Shaping a helical minibinder against acylphosphatase

The surface this binder covers lies on an acylphosphatase from Gammaproteobacteria. It centres on a loop bearing a tryptophan, with an arginine in the adjoining helix, a threonine and leucine to one side, and the chain's terminal tyrosine to the other.

Target sequence: MPKMCVHYIIGGYVQGVWYRSATQQEAKKLKLTGWVKNVENGNVEVLACGEQQQIIQFEKWLKQGPTLARVKSVTSKKLAWQELEDFIIMY

Starting binder, 63 residues: RLSREELERLVESVRRSGRILDRAIDAMAKAGVSRETVRAVDEAVARLMRRFARVIERLRAEQ

Folding the sequences together gives this model.
Amino acid sequence: MPKMCVHYIIGGYVQGVWYRSATQQEAKKLKLTGWVKNVENGNVEVLACGEQQQIIQFEKWLKQGPTLARVKSVTSKKLAWQELEDFIIMY
Amino acid sequence: RLSREELERLVESVRRSGRILDRAIDAMAKAGVSRETVRAVDEAVARLMRRFARVIERLRAEQ
């Protein structure tokens, strides 16, 4: 049941469809900390930290995304817990 | 009322507009516009895009 962090790379039609804002909203609803940002190659990058059960729920959401998104891939790497205070959009 | 092709063009137009706005927001941040201002603009764009998404969902369901 430990808290953990997961790093995600999200591929597809995921920029320009408010994926960053929706990701932040979902993460805060699930009490997760971390960040989300656009990457120059068109991907979205996410760090999510929190309880394992909430991370599992969050990952399911990431694979779907907001309505106009078309998520084609989600690559993840589990990391040790990091103490962060908020979930922010990195510009 | 809208053909499938017309609806797809609308969806693509909305997605294209969103990408343009995302790039502009990122450019504002790189140009040194304050974090508060960049966030406020991004939040306004997100609200606009959510409205477009809701309209598109309705049009898909009614076609």

Every structure and outcome here is computed by a predictive model, and none comes from a binding experiment.

Two binder helices meet the target. On the first, D22 hydrogen bonds to the target's N38 and G16 backbone, and both D22 and D26 form salt bridges with target R20. The second lies across the target's Y91, W18, T67 and L68. Each step makes one or two swaps in the incumbent, the best binder so far, and is compared with it.

Step 1 swaps G to A at position 18, and the design ranks lower. The glycine, in the first helix, only grazes target G16, and with alanine the binder cannot be placed reliably. There may be little room for a side chain so near the loop. The swap is dropped.

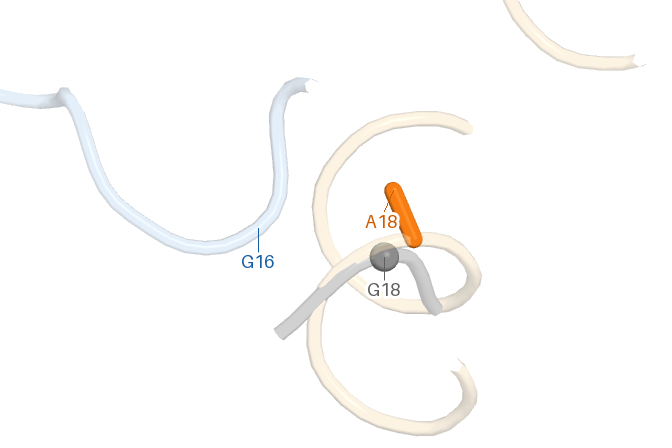
G to A at position 18 beside target G16, with the old side chain gray, the new one orange and the target blue. Throughout, dashed lines are the polar contacts of just the one model drawn; the description keeps to bonds found in a majority of the models.

Step 2, R to N at position 19, leaves the ranking about level. The arginine brushes target Q15 and G16, whereas the shorter asparagine hydrogen bonds to the G16 backbone. A new hydrogen bond need not bring a net gain, perhaps because both partners give up water to form it. The incumbent stays.

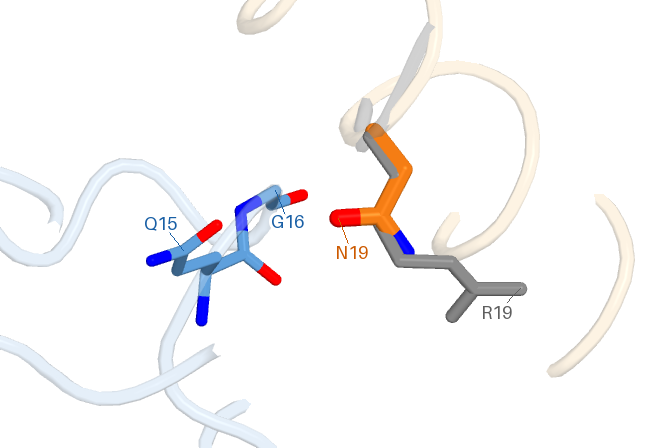
R to N at position 19, with target Q15 and G16.

Step 3 combines R to P at position 15 with G to L at position 18, and is inferior by the score. Binder R15 hydrogen bonds to the target's L68 backbone in the incumbent, but the variant has no dependable placement. Proline may disturb the helix, or leucine may crowd the target's loop. Neither is kept.

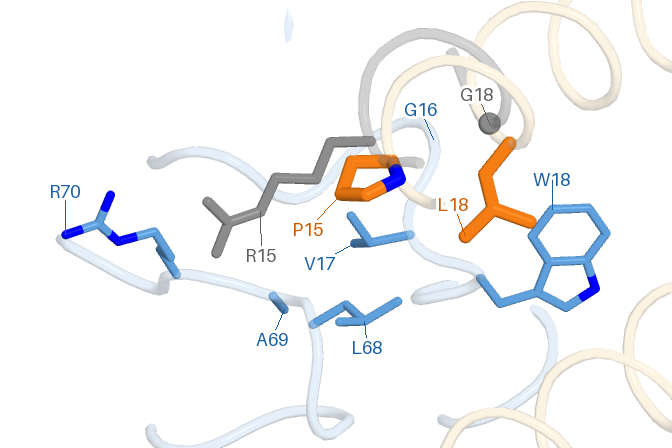
R to P at position 15 and G to L at position 18, near target G16, W18, L68 and R70.

In step 4, D to W at position 22, the modelled interaction gets weaker. No convincing complex forms, so the swap is discarded. A bulky, neutral ring probably cannot replace the aspartate's salt bridge to target R20 and its hydrogen bonds to G16 and N38.

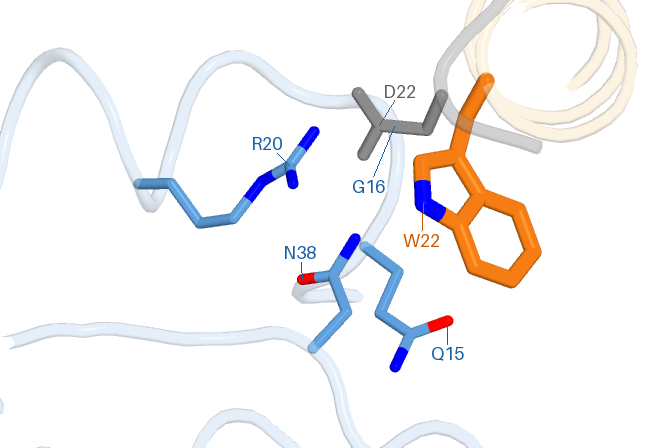
D to W at position 22, among target Q15, G16, R20 and N38.

Step 5 makes D to L at position 22 and M to Y at position 49, and ranks worse. The swaps remove the acid facing target R20 and alter a second-helix residue that rests on target W18. The binder's position becomes uncertain, and although the lost charge is a plausible cause, either swap could contribute. The incumbent stands.

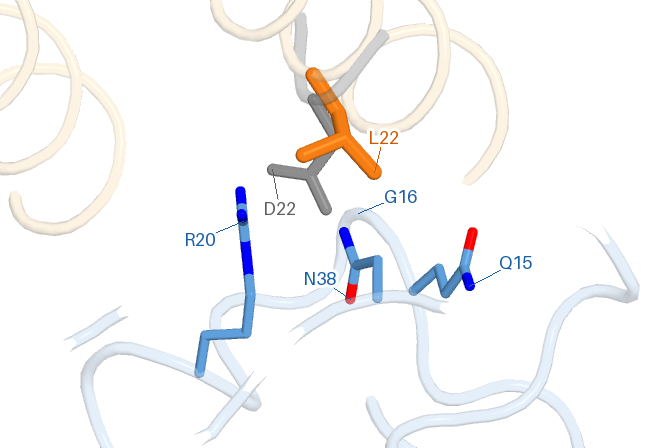
D to L at position 22, among target Q15, G16, R20 and N38.

Step 6 pairs D to Y at position 26 with R to Q at position 35, and the rank hardly moves. The tyrosine finds no lasting partner, position 35 shifts its faint contact from target I89 to Y91, and binder M49 leaves target W18. Binder R19 meets target Y13, while binder D42 takes up a salt bridge with target R20, possibly making up for the one lost at position 26. The pair is not adopted.

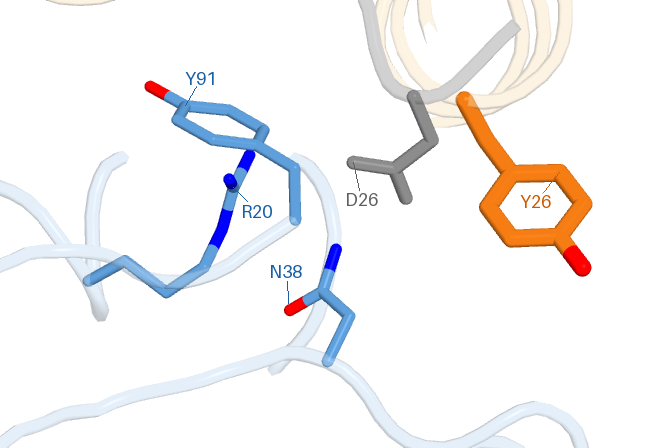
D to Y at position 26, with target R20, N38 and Y91.

Step 7 tries R to F at position 15 and R to H at position 35, and is about equal by the score. The phenylalanine trades a backbone hydrogen bond for packing against target V17 and L68, and removes a positive charge near target R70. The histidine rests on target Y91, but binder E57 loses its hydrogen bond to target T67. Gains and losses seem to cancel, and the incumbent remains.

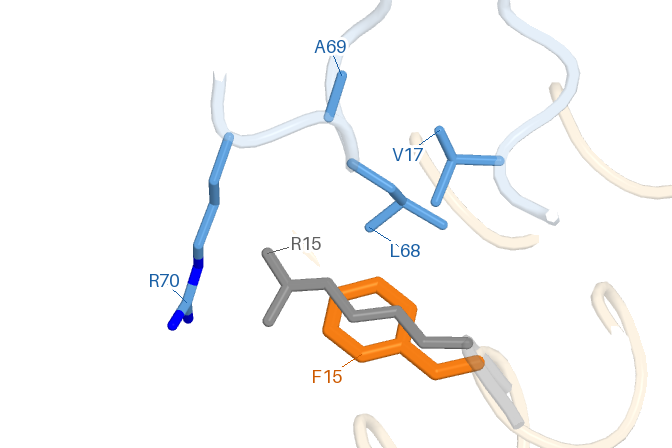
R to F at position 15, with target V17, L68, A69 and R70.

Step 8, M to H at position 49, ranks much the same. Histidine lies against target W18 as methionine does, and binder V14 gains contact with target L68. Position 49 appears to tolerate a ring, but the starting design is still the incumbent.

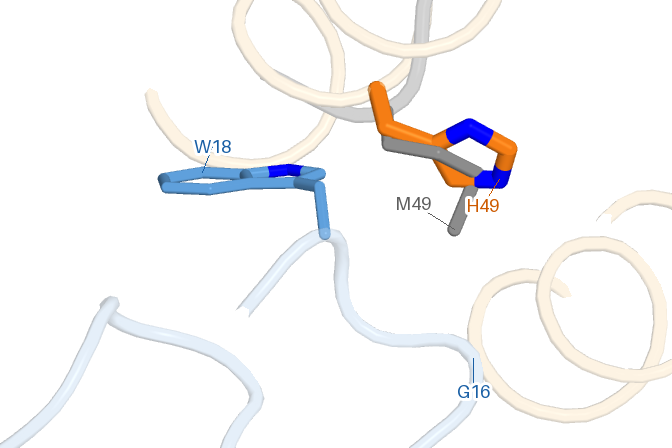
M to H at position 49, beside target G16 and W18.

Step 9 swaps D to E at position 22 and D to H at position 42, and the design ranks higher. Glutamate, one carbon longer, keeps the salt bridge to target R20 and, in place of the bond to N38, extends its backbone hydrogen bonding from G16 to V17 and W18. Successive backbone amides in a loop make a good cradle for a carboxylate. On the second helix, histidine retains the hydrogen bond to target Y91 and packs against W18, I89 and Y91, while binder I25 moves from target Y91 to W18. Either swap may supply the gain, and both enter the new incumbent.

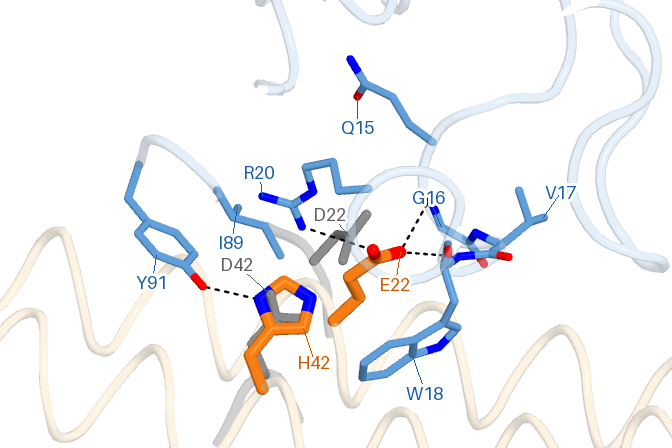
D to E at position 22 and D to H at position 42, with target G16, V17, W18, R20, I89 and Y91.

Step 10, I to F at position 25 with D to V at position 26, ranks far lower. In the incumbent these residues touch target W18 and pair with target R20, respectively, and the variant finds no reliable fit. Crowding by phenylalanine or loss of the acid could be responsible, especially as binder D42 is no longer there to compensate. Both swaps are dropped.

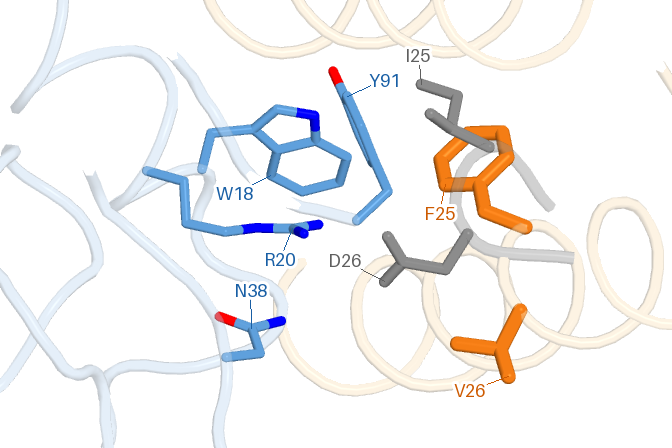
I to F at position 25 and D to V at position 26, with target W18, R20, N38 and Y91.

With E to L at position 22 and R to L at position 39, step 11 makes the modelled interaction much weaker. Leucine can reproduce neither the glutamate's polar bonds to the target's loop and R20 nor the arginine's hydrogen bond to the target's I89 backbone. That may be why no clear complex emerges. The incumbent holds.

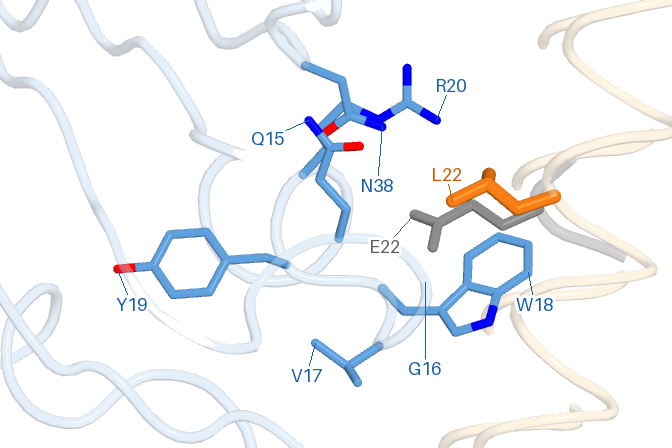
E to L at position 22, with target residues Q15 through R20 and N38.

Step 12 changes R to N at position 15 and is superior by the score. Both side chains lie against target L68. Elsewhere, binder H42 gains a hydrogen bond to target S21, and binder E57 loses one to target T67. These contacts do not clearly explain the improvement, but the swap is made alone and earns the credit. It is carried forward.

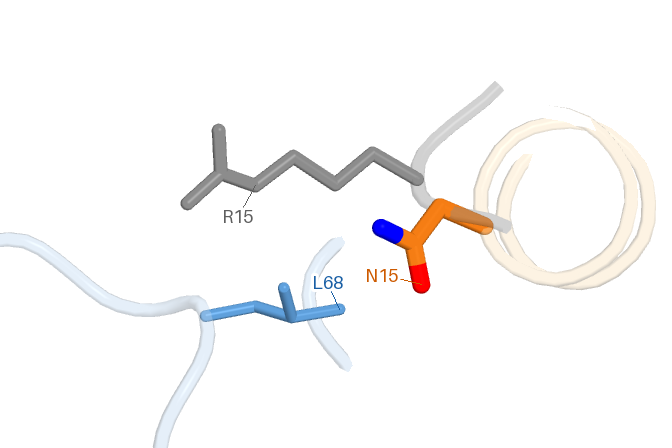
R to N at position 15, beside target L68.

Step 13 introduces N to P at position 15 and V to S at position 38, and ranks far worse. Proline scarcely reaches target L68, while serine still meets target Y91. Binder R35 loses its contact with Y91, and binder H42 its bond to target S21. Proline may distort the helix, and serine offers an aromatic ring less nonpolar surface than valine does. Neither is retained.

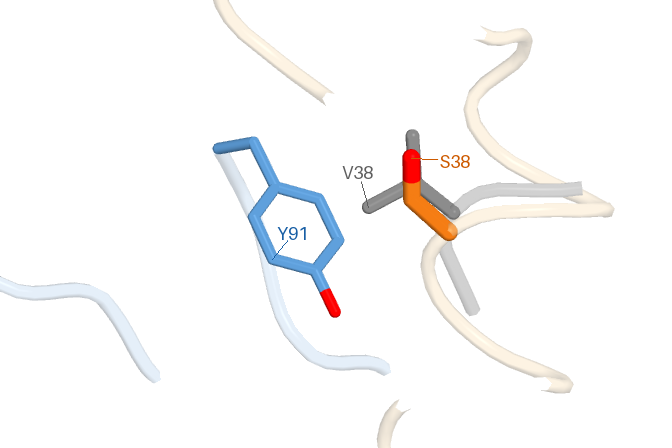
V to S at position 38, beside target Y91.

Step 14, G to R at position 18 plus R to E at position 39, is markedly inferior by the score. Position 18 keeps a backbone hydrogen bond to target W18 and adds packing there. The glutamate, however, only skims target I88, I89 and Y91, which the arginine engages, and binder R35, H42 and M49 each lose a contact. Added bulk or reversed charge may unsettle the second helix. The pair is set aside.

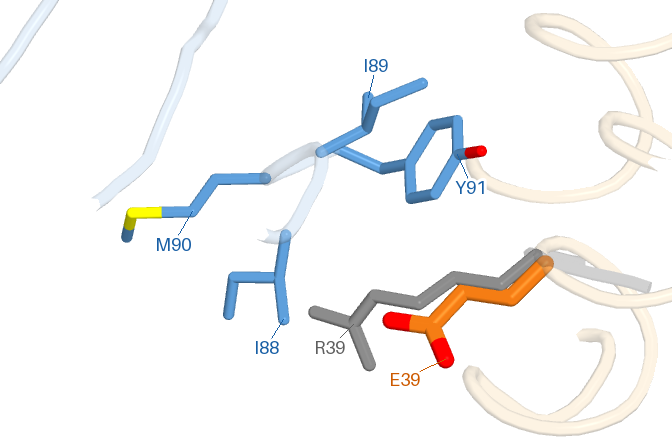
R to E at position 39, with target I88, I89, M90 and Y91.

In step 15, E to D at position 22 and R to K at position 50, the design ranks much lower and is discarded. Both charges are conserved, yet the binder has no trustworthy placement. Aspartate may be too short for the loop contacts in this arrangement, although it serves in the starting design, or lysine may fail to replace the arginine's hydrogen bond and packing with target Q25.

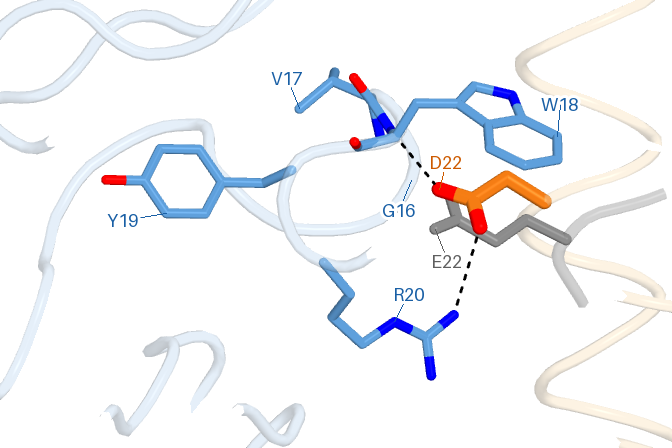
E to D at position 22, with target residues G16 through R20.

Step 16 swaps E to R at position 22 and D to V at position 26, and the modelled interaction weakens sharply. Both acids that pair with target R20 are gone, and one is replaced by a positive charge. Repulsion and lost hydrogen bonds are likely reasons that no firm complex is predicted. The incumbent is unchanged.

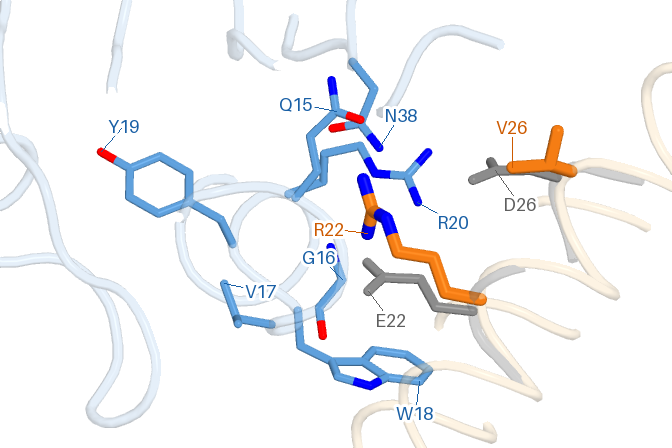
E to R at position 22 and D to V at position 26, overlaid on the earlier design's pose near target G16, W18, R20 and N38.

Step 17 joins D to T at position 26 with R to E at position 50, and the result ranks far worse. The swaps remove a salt bridge to target R20 and replace the partner of target Q25. With the binder's location unresolved, the contacts cannot show which matters more. Neither swap survives.

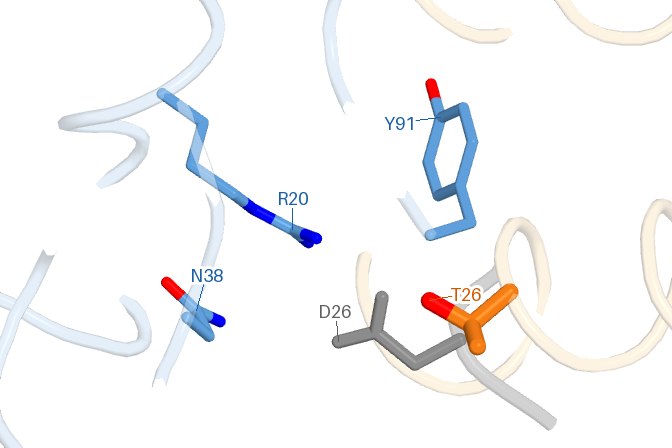
D to T at position 26, with target R20, N38 and Y91.

Step 18 makes L to A at position 21 and M to F at position 49, and ranks better. The leucine hardly meets target W18, but alanine sits against it, as does phenylalanine from the other helix. A small residue and an aromatic ring may together fit the tryptophan more snugly, outweighing the hydrogen bonds lost from binder G18 to target W18 and from binder H42 to target S21. Both swaps join the incumbent.

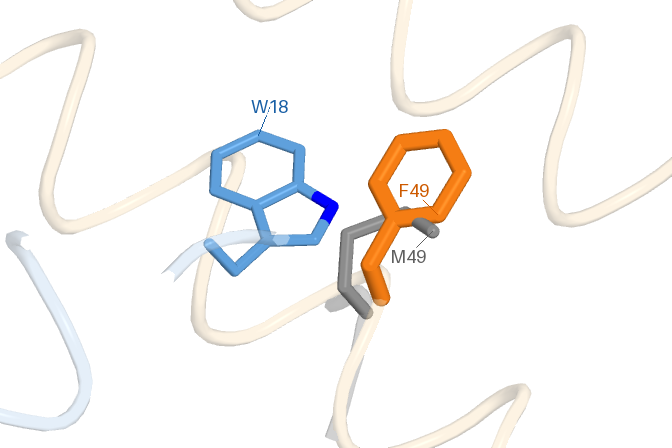
M to F at position 49, beside target W18.

In step 19, R to M at position 19 and R to M at position 39, the modelled interaction gets stronger. Binder M19 extends the packing at its position from target G16 to Q15, while M39 gives up the arginine's contacts and only brushes target Y91. Binder R35 moves from Y91 to bond with the target's I89 backbone, perhaps taking over that duty. Binder E22 gains a hydrogen bond to target N38 and binder A53 meets target T67, though binder N15 leaves target L68. The gain cannot be assigned to one swap, and both are kept.

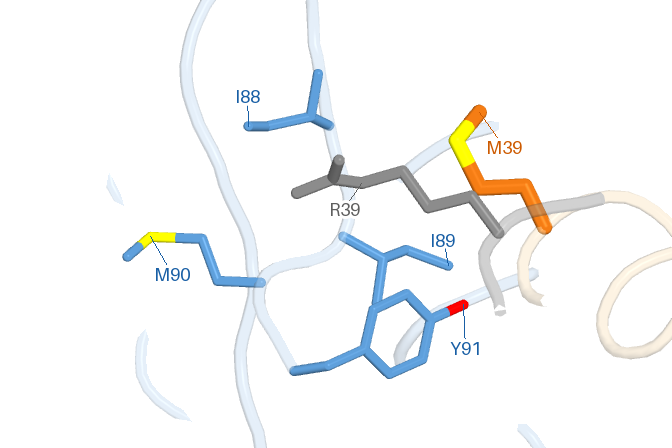
R to M at position 39, with target I88, I89, M90 and Y91.

This design is the best overall, ranking far higher than the start with a confidently predicted interface. It carries the new residues N15, M19, A21, E22, M39, H42 and F49.

Final binder: RLSREELERLVESVNRSGMIAERAIDAMAKAGVSRETVMAVHEAVARLFRRFARVIERLRAEQ

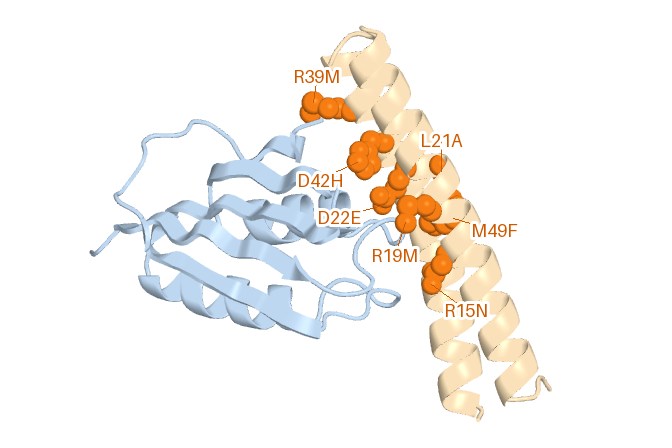
The final complex, with the target pale blue, the binder pale orange and side chains that differ from the start as orange spheres.

The predictions favor an acid at binder position 22, where the best design's glutamate reaches the target's loop backbone, R20 and N38. They also appear to favor a second acid near R20, supplied here by position 26. Around target W18 they favor close, largely nonpolar packing from binder A21, I25, V45, A46 and F49, with H42 bridging to target Y91. Small or aliphatic side chains cover the edges, with binder A29 and V38 on target Y91, binder A53 and I56 in the target's T67 and L68 region, and binder M19 on target Q15 and G16. At position 15, asparagine is preferred to arginine.

The predictions argue against removing the acid at position 22 or enlarging the glycine at position 18. Proline at position 15 and replacements for binder R50 are also suspect, although each appears only alongside another swap.